# Building a binder for a DUF2267 domain, one swap at a time

Our target is a bacterial DUF2267 domain-containing protein; DUF means a domain of unknown function. The binder is a minibinder, a small single-chain protein. Every structure and every outcome here is computed from models and interface scores, and nothing has been measured at the bench.

Target sequence: MNAAIHAPFEGTIRTTSTWLSELTEGLEWDDPHRAYRALRSVLHALRDRLTVAEAVDLGAQLPMLIRGLYYEGWTPNHKPVRERRREDFLAHIAAAFRDDPEVSPEGVAWAVFEVLQRHVSAGEIGDVKAILPAEIRTLWPRTEAHRGS

Starting binder: GEEEEEKREEKRRLYEALIEELKRLIASTGDEEEKKILKRLKSKVSVFYFVATFLVDDFLSFDDFVSDNSPFSGYLDDDEIEILKALLERIRQ

Predicted complex (target, then binder):
């Protein structure tokens, strides 16, 4: 009977739950709070390194709840950010896990990018990767790395 | 208010009981395939509780999650729903 109250949101709740479950599985974590932090930190680091137009295009393909967290705190001014090295990207993620130092920021980035590739169109993923500095593109999964890395 | 706080506490209690029972079943099963199914279900329950409690606020219940007209078709399969219904029934007794 509560289904009618939740009908407008059921799609985004389901898809957000799917993304977080894929992250917990891929990272071999039991804690969905860690998966949420992983998703948020990587999406924010990614978002800030896109042009405004591409950030909006990527956002359009995110589930509604995930789009909300993706835009949280975003301003279009001064984007892409100046910090364009691989280490700068990873430092943003590491800051979100400062209290959890065994977490690999590189592993977190890879896991989130794998989930993105699974759910966002190949064309949009290609557009995003084309804008990123080459050294940040190395954080994205490859077919061989995905299967055996 | 007070009614919403009561629902939130009930959901927390049900969540904790579900997780404990799933842990027990996982530890007691010798079947590798069944163990994989139960581990995935435990993860799905944890993610649902997180989404329903911390991201969307406390208006969703486990009854909504496993209802005959489940709004989460495609997230849980029929076997997973059946397992959860059985566990919830047992916990509430």
């Amino acid at each position: 009977m509560n289904a009618a109250i939740h009908a407008p949101f059921e799609g985004t709740i389901r898809t957000t739950s799917t993304w977080l479950s894929e992250l917990t599985e891929g990272l071999e974590w039991d804690d969905p709070h860690r998966a949420y932090r992983a998703l948020r930190s990587v999406l924010h680091a990614l978002r800030d390194r896109l042009t405004v137009a591409e950030a909006v295009d990527l956002g359009a393909q995110l589930p509604m709840l995930i789009r909300g967290l993706y835009y949280e705190g975003w301003t279009p001014n001064h984007k892409p950010v100046r910090e364009r090295r691989r280490e700068d990207f990873l430092a943003h993620i590491a800051a979100a896990f400062r209290d959890d130092p065994e977490v690999s920021p590189e592993g977190v980035a890879w896991a989130v990018f794998e989930v993105l590739q699974r759910h966002v169109s190949a064309g949009e993923i290609g557009d995003v990767k084309a804008i990123l500095p080459a050294e940040i593109r190395t954080l994205w999964p490859r077919t061989e790395a995905h299967r055996g890395s | 208010g007070e009614e919403e706080e009561e629902k939130r506490e009930e959901k927390r209690r049900l969540y904790e009981a579900l997780i404990e029972e799933l842990k027990r079943l996982i530890a007691s099963t010798g079947d590798e395939e069944e163990k994989k199914i139960l581990k995935r279900l435990k993860s799905k329950v944890s993610v649902f509780y997180f989404v329903a409690t911390f991201l969307v606020d406390d208006f969703l219940s486990f009854d909504d999650f496993v209802s005959d007209n489940s709004p989460f078709s495609g997230y849980l399969d029929d076997d997973e729903i059946e397992i959860l219904k059985a566990l919830l029934e047992r916990i509430r007794q």

The site lies mostly on the target's helices. It has a greasy side, with Ile13, Leu20 and Leu65, and an aromatic corner, with His33 and Tyr36 beside Pro32. It also has acidic spots at Glu10, Glu25 and the loop residue Asp30, and a basic one at Arg14.

The binder meets this surface with its second helix and the loops that follow. On the helix, Val47 and Phe50 cover the greasy and aromatic parts, while Lys42 pairs with Asp30. In the loops, Phe72 and Tyr75 reach Ile13, Arg14 and Ser17. At each step, swaps are made in the best design so far, the parent sequence.

## Y15K and V47I

For the variant with Y15K and V47I, binding to the target probably persists unchanged, so the parent sequence stays. Residue 15, on the binder's first helix, has no steady contact with the target as Tyr or as Lys. Residue 47, on the second helix, keeps its contacts with the target's Ser17, Leu20 and Ser21, and Ile also reaches Pro32. Trading one greasy side chain for a slightly larger one is a mild change, which may be why little moves.

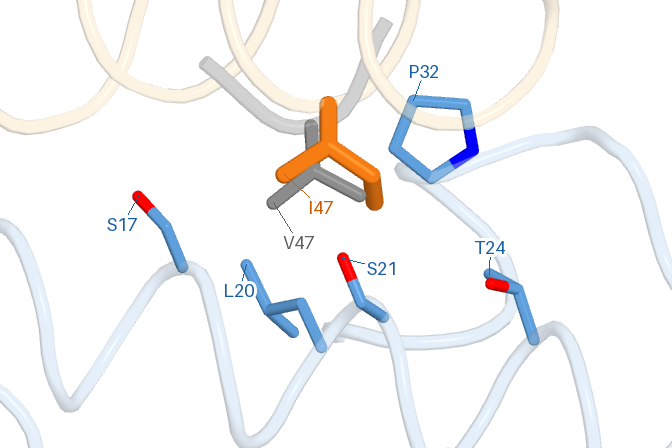
V47I in close-up, with the old side chain in gray, the new one in orange and the target's residues, including Ser17, Leu20 and Pro32, in blue. The close-ups each come from a single predicted structure, whose polar contacts are dashed; the text goes by what most predictions agree on, which may be fewer bonds.

## K42D and F50I

K42D together with F50I seems to diminish affinity, and the parent sequence stands. Both residues sit on the second helix. In the parent, Lys42 forms a salt bridge with the target's Asp30, and Phe50 lies against Leu20, Pro32, His33 and Tyr36. With both swaps in, the model no longer settles on a reliable complex, so there are no new contacts to read. One likely factor is charge: Asp42 would set a negative group facing the negative Asp30.

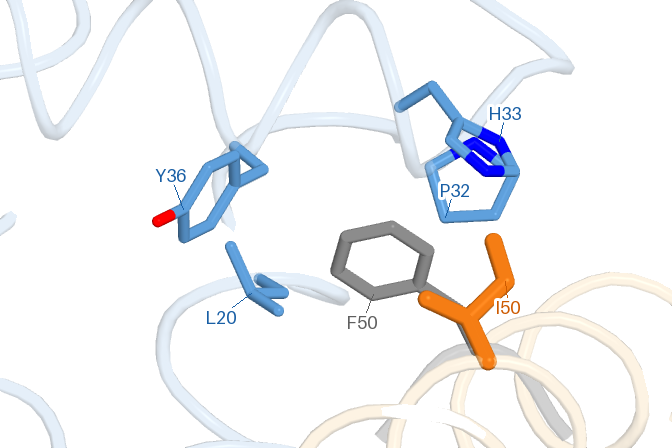
F50I, with the variant laid onto the earlier design's pose, near the target's Leu20, Pro32, His33 and Tyr36.

## F54S and L60V

The variant with F54S and L60V has a predicted affinity similar to that of the parent sequence, which is kept. On the second helix, Phe54 rests on the target's His33, and Ser54 only grazes it. In the loop, Leu60 touches His6 and Ile13, while the shorter Val60 keeps only Ile13. Meanwhile the binder's Phe48 and Val51 both pick up Ile13, and Val51 also meets Thr16. These new greasy contacts may make up for what is lost.

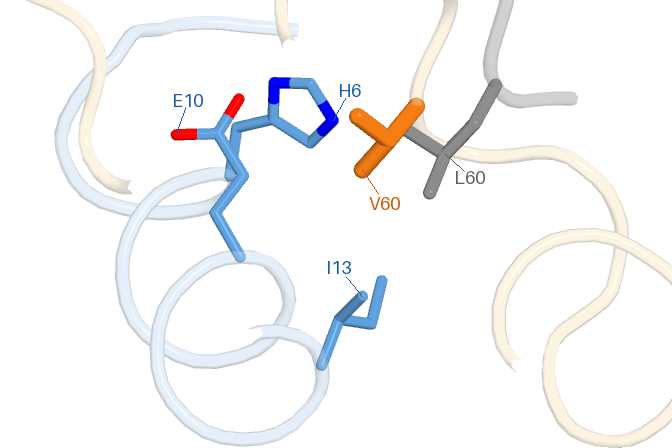
L60V beside the target's His6, Glu10 and Ile13.

## R40Q and K44E

According to the structural model, R40Q with K44E decreases binding to the target, so neither is carried forward. Both positions are on the second helix and touch the target only lightly in the parent: Arg40 near Glu25, Lys44 near Ser21. The variant gives no dependable pose. The pair removes two positive charges and adds a negative one, probably a poor match for a stretch of target that carries Glu25 and Asp30.

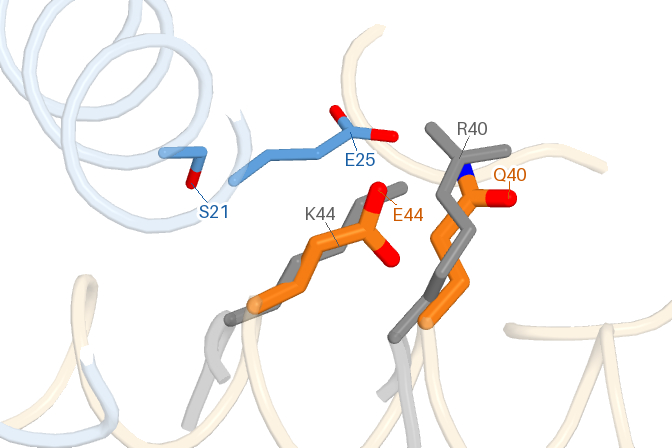
K44E and R40Q near the target's Ser21 and Glu25.

## F50L, V51I and F72Q

Once F50L, V51I and F72Q are in the sequence, affinity is expected to be lower, and the parent sequence remains. Phe50 covers the target's Leu20, Pro32, His33 and Tyr36, its helix neighbor Val51 touches Ser17, and Phe72, in the loop, sits against Ile13 and Arg14. The model finds no trustworthy arrangement for the variant. Two aromatic rings disappear at once, which plausibly weakens the hold, though the swaps cannot be judged separately.

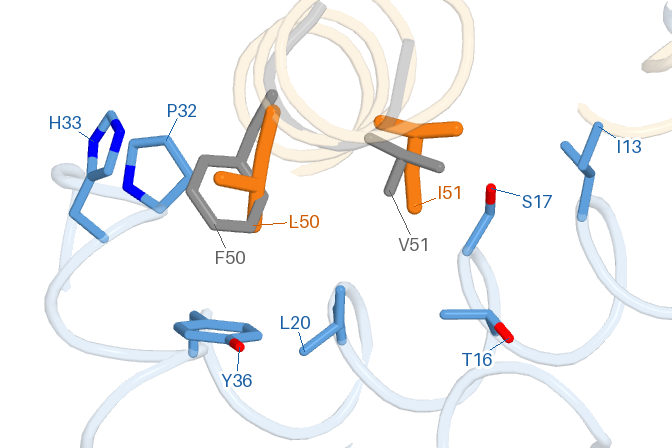
F50L and V51I, with the target's Ile13, Ser17, Leu20, His33 and Tyr36 among the residues drawn.

## S43T and S46K

Predicted binding by the variant with S43T and S46K far surpasses that of the parent sequence, and it becomes the new parent. Both swaps are on the second helix. Ser43 hydrogen-bonds to the target's Thr24; Thr43 instead lies against Ser21 and Thr24. Ser46 only touches Pro32, whereas Lys46 keeps Pro32, forms a salt bridge with Asp30 and hydrogen-bonds to that residue's backbone. The new charge pairing is a likely contributor, though no variant tests either swap alone.

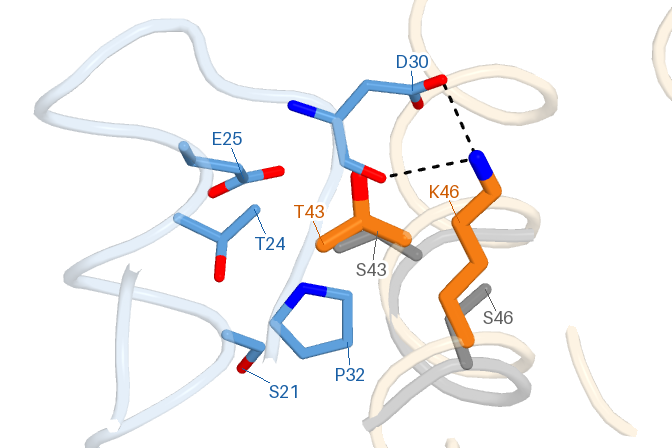
S46K and S43T, with the target's Ser21, Thr24, Glu25, Asp30 and Pro32.

## R40F, P71G and G74P

For the variant with R40F, P71G and G74P, binding to the target probably deteriorates, and the parent sequence holds its place. On the helix, Arg40 has a salt bridge with the target's Glu25; Phe40 touches Glu25 and Ser21 without one. In the loop, Pro71 gives up its contacts with His6, Glu10 and Ile13, and Gly71 makes backbone hydrogen bonds to Glu10 and Arg14 instead. Pro74 sits more firmly against Arg14 than Gly74 does, but Ser73 loses its backbone hydrogen bond there. The contacts do not show which swap does the harm.

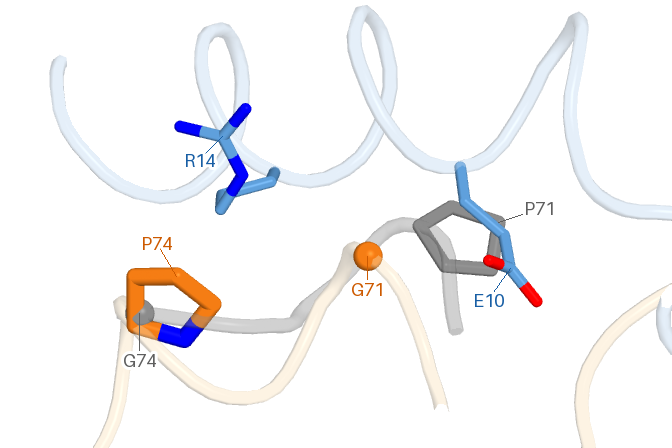
P71G and G74P, with the old binder laid onto the new pose, near the target's Glu10 and Arg14.

## V47I, D58V and F59P

V47I, D58V and F59P together seem to enhance affinity, and the trio enters the parent sequence. Ile47 holds the same target residues as Val47: Ser17, Leu20 and Ser21. In the loop after the helix, residues 58 and 59 go from no steady contact to grazing the target's Met1. Val56 gains Leu65, yet Lys46 loses its hydrogen bond to the backbone of Asp30, keeping the salt bridge. These modest shifts do not clearly explain the gain.

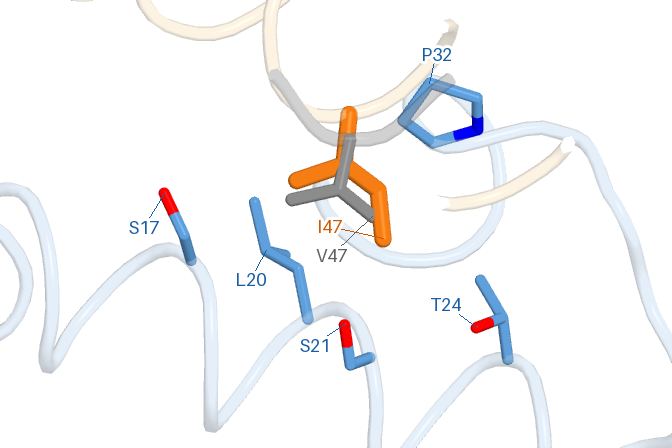
V47I beside the target's Ser17, Leu20, Ser21, Thr24 and Pro32.

## K46V and G74R

The variant with K46V and G74R has a predicted affinity far lower than that of the parent sequence, which stays. On the helix, Val46 still touches the target's Pro32 but cannot form the salt bridge Lys46 has with Asp30, and Lys42 loses its own salt bridge to the same residue. In the loop, Arg74 comes close to the target's Arg14, like charge near like charge. Ile47, Phe48 and Val51 gain greasy contacts, but the damage to charge pairing probably outweighs them.

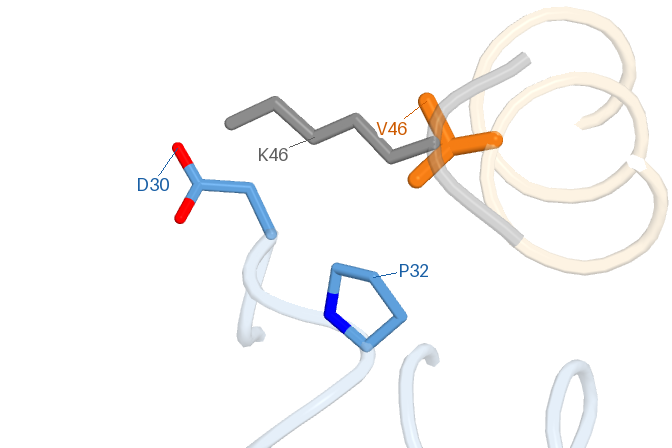
K46V beside the target's Asp30 and Pro32.

## R40A, N69S and F72Y

According to the structural model, R40A, N69S and F72Y leave binding to the target unaffected, and the parent sequence is retained. Ala40 drops the helix's salt bridge with the target's Glu25, and Ser69, in the loop, loses a light touch on Met1. Tyr72 keeps Phe72's contact with Ile13, adds Arg14 and Ser17, and hydrogen-bonds to Ser17. The polar gain at 72 may offset the charge pair lost at 40.

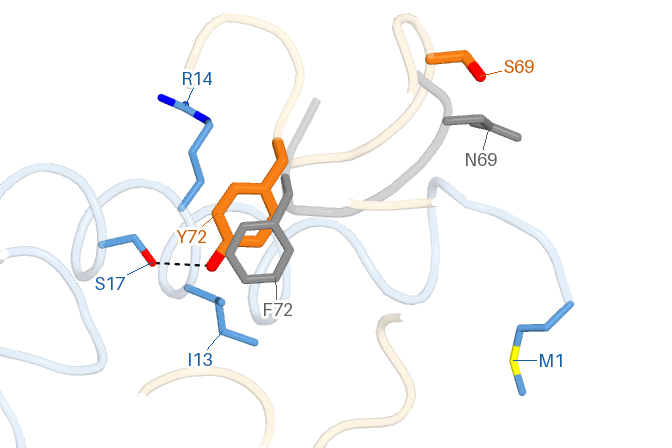
F72Y and N69S, with the target's Met1, Ile13, Arg14 and Ser17.

## T43I and P71A

Once T43I and P71A are in the sequence, affinity is expected to be lower, so the parent sequence continues. On the helix, residue 43 rests against the target's Thr24 both before and after. In the loop, Pro71 touches His6 and Ile13, while Ala71 moves to Glu10 and makes a backbone hydrogen bond to Arg14. The contacts are rearranged rather than plainly lost, and they do not explain the drop.

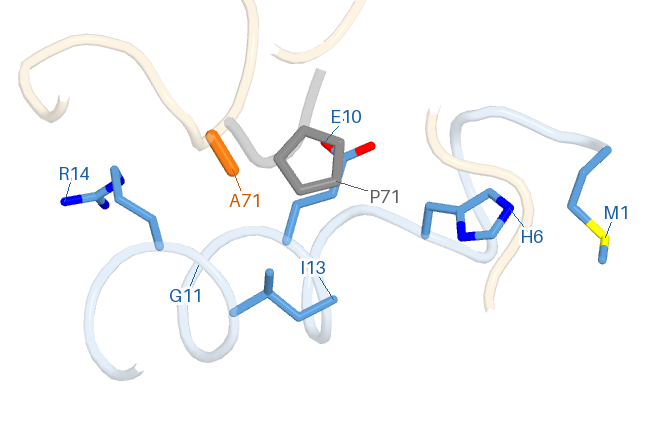
P71A, with the target's His6, Glu10, Ile13 and Arg14 among the residues drawn.

## I47E, F50Y and L60F

Predicted binding by the variant with I47E, F50Y and L60F trails that of the parent sequence by a wide margin, and the parent is unchanged. On the helix, Ile47 covers the target's Ser17, Leu20 and Ser21, and Phe50 covers Leu20, Pro32, His33 and Tyr36; in the loop, Leu60 meets Ile13. The variant yields no pose worth interpreting. A charged Glu47 is probably a poor partner for greasy Leu20, but the shares of the three swaps stay unknown.

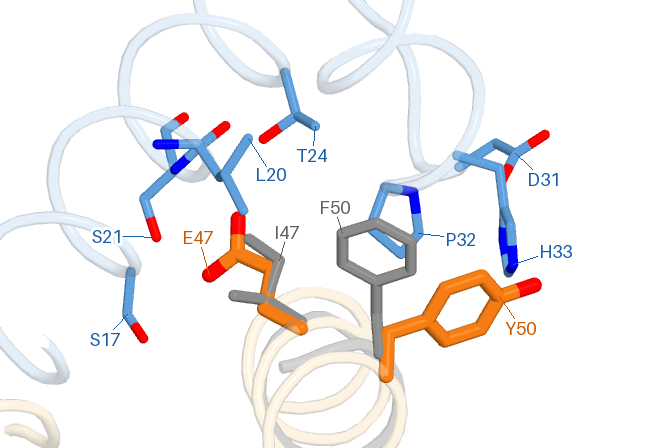
F50Y and I47E, with the variant laid onto the earlier design's pose, near the target's Ser17, Leu20, Pro32 and His33.

## K46F, P59V and Y75F

For the variant with K46F, P59V and Y75F, binding to the target probably deteriorates severely, and the parent sequence stays. Lys46 bridges to the target's Asp30 from the helix, Pro59 grazes Met1 from the loop, and Tyr75, further along, lies against Ser17, Thr18 and Ser21. No convincing complex emerges with the swaps in place. Phe46 cannot pair with the charge on Asp30, a likely part of the loss.

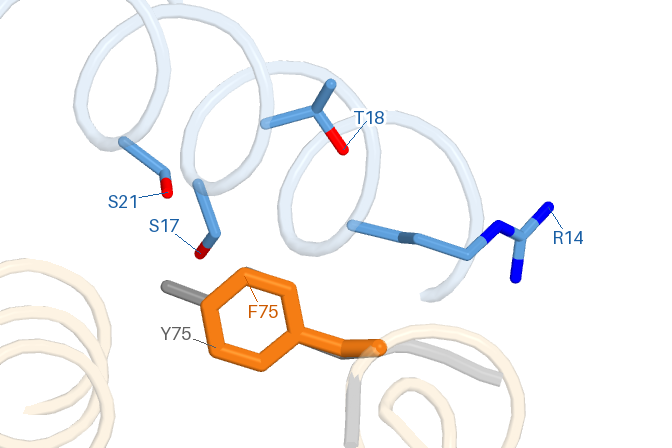
Y75F near the target's Arg14, Ser17, Thr18 and Ser21.

## F54I and P71G

F54I with P71G seems to enhance affinity, and both swaps join the parent sequence. On the helix, Ile54 merely brushes the target's His33, where Phe54 sits firmly. In the loop, Gly71 trades Pro71's contacts with His6 and Ile13 for backbone hydrogen bonds to Glu10 and Arg14. Elsewhere, Lys46 regains its hydrogen bond to the backbone of Asp30, and Val51 reaches Ile13 and Thr16. Those gains may tip the balance. P71G also appears in a weaker set above, so its effect seems to depend on its companions.

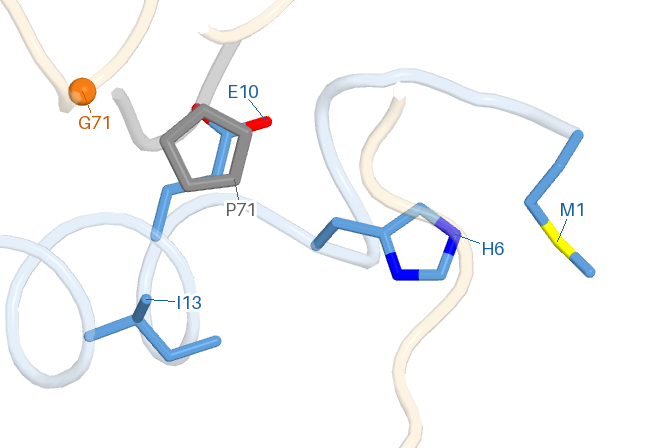
P71G near the target's Met1, His6, Glu10 and Ile13.

## Y49F and R92M

The variant with Y49F and R92M has a lower predicted affinity than the parent sequence, which is kept. Residue 49, on the second helix, and residue 92, on the fourth, have no steady contact with the target before or after. Around them, Ile47, Phe48 and Val56 gain contacts, while Gly71 loses its backbone hydrogen bond to Glu10. The contacts offer no clear reason for the decline.

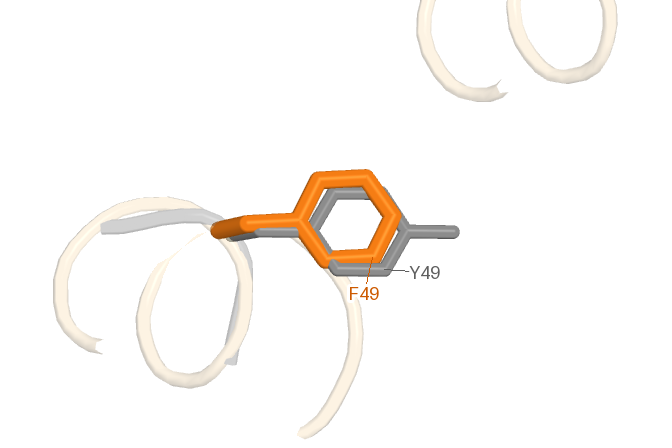
Y49F, with no target residue close enough to be drawn.

## L55K and V58T

According to the structural model, L55K with V58T decreases binding to the target, and the parent sequence stands. On the helix, residue 55 lies against the target's Tyr36 as Leu and as Lys. In the loop, Val58 sits on Ile13, but Thr58 just skims it. Both swaps put more polar side chains where greasy ones had been, which probably suits Ile13 less well.

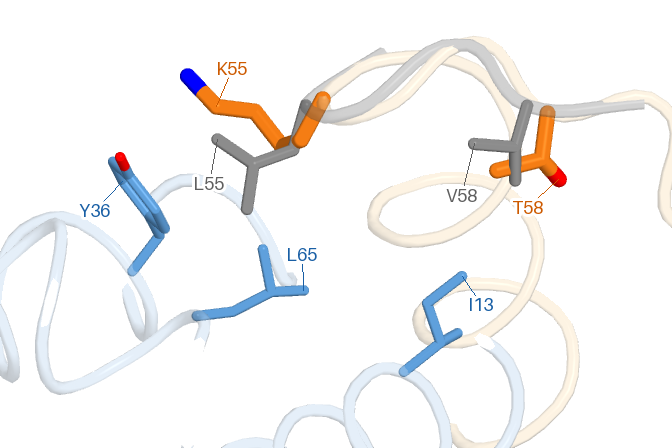
L55K and V58T, with the target's Ile13, Tyr36 and Leu65.

## T43Y and I47V

Once T43Y and I47V are in the sequence, affinity is expected to be far lower, so neither is kept. On the helix, Thr43 touches the target's Thr24 and Asp30; Tyr43 shifts to Ser21 and Glu25 and hydrogen-bonds to Glu25. Val47 holds the same residues as Ile47. The much larger side chain at 43 may disturb a tight spot, but the listed contacts do not prove it.

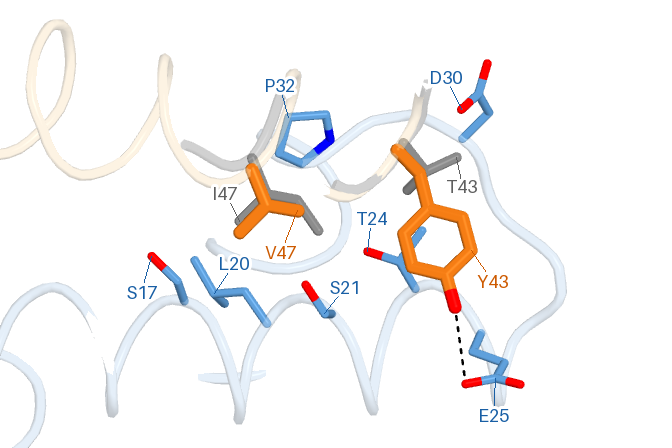
I47V and T43Y, with the target's Ser17, Leu20, Thr24, Glu25 and Asp30 among the residues drawn.

## The best design

The best design overall is the parent sequence that came out of the F54I and P71G step. Relative to the start it carries S43T, S46K, V47I, F54I, D58V, F59P and P71G, and its predicted binding is far better.

Final binder: GEEEEEKREEKRRLYEALIEELKRLIASTGDEEEKKILKRLKTKVKIFYFVATILVDVPLSFDDFVSDNSGFSGYLDDDEIEILKALLERIRQ

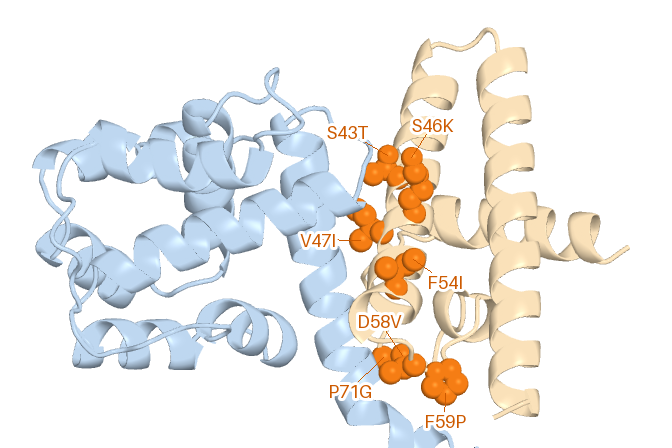
The whole final complex, with the target in pale blue, the binder in pale orange and the side chains that differ from the start as orange spheres.

## What this target wants from a binder

The swaps always came in groups, so these lessons are what the predictions favor, not proof about single residues.

Facing the target's Asp30, they favor positive charge: Lys at 46, with Lys42 beside it. Sets that put Val or Phe at 46, or Asp at 42, all fare worse. Next to them, Thr43 belongs to the best design, while sets with Ile or Tyr there lose ground.

Against Leu20 and the Pro32, His33 and Tyr36 corner, they favor greasy side chains at 47 and Phe at 50. Val and Ile look interchangeable at 47 in one step, but Glu appears only in a badly losing set. Every set that replaces Phe50, whether with Ile, Leu or Tyr, does worse. Leu55 and Val58 are also best left greasy, as far as one shared step can tell.

In the loops, an aromatic residue at 72 is a sensible choice: Tyr is tolerated there, and Gln sits in a losing set. Tyr75 is worth keeping. Gly71 can serve through its backbone, though it helps in only one of its two settings. Position 54 looks forgiving, since Ser and Ile both appear without a predicted loss.

What to avoid, then, is negative charge on the helix face near Asp30 and Glu25, a charged residue against Leu20, and extra positive charge beside Arg14. Residues far from the interface deserve care too: the step at 49 and 92 is predicted to cost affinity for reasons the contacts do not reveal.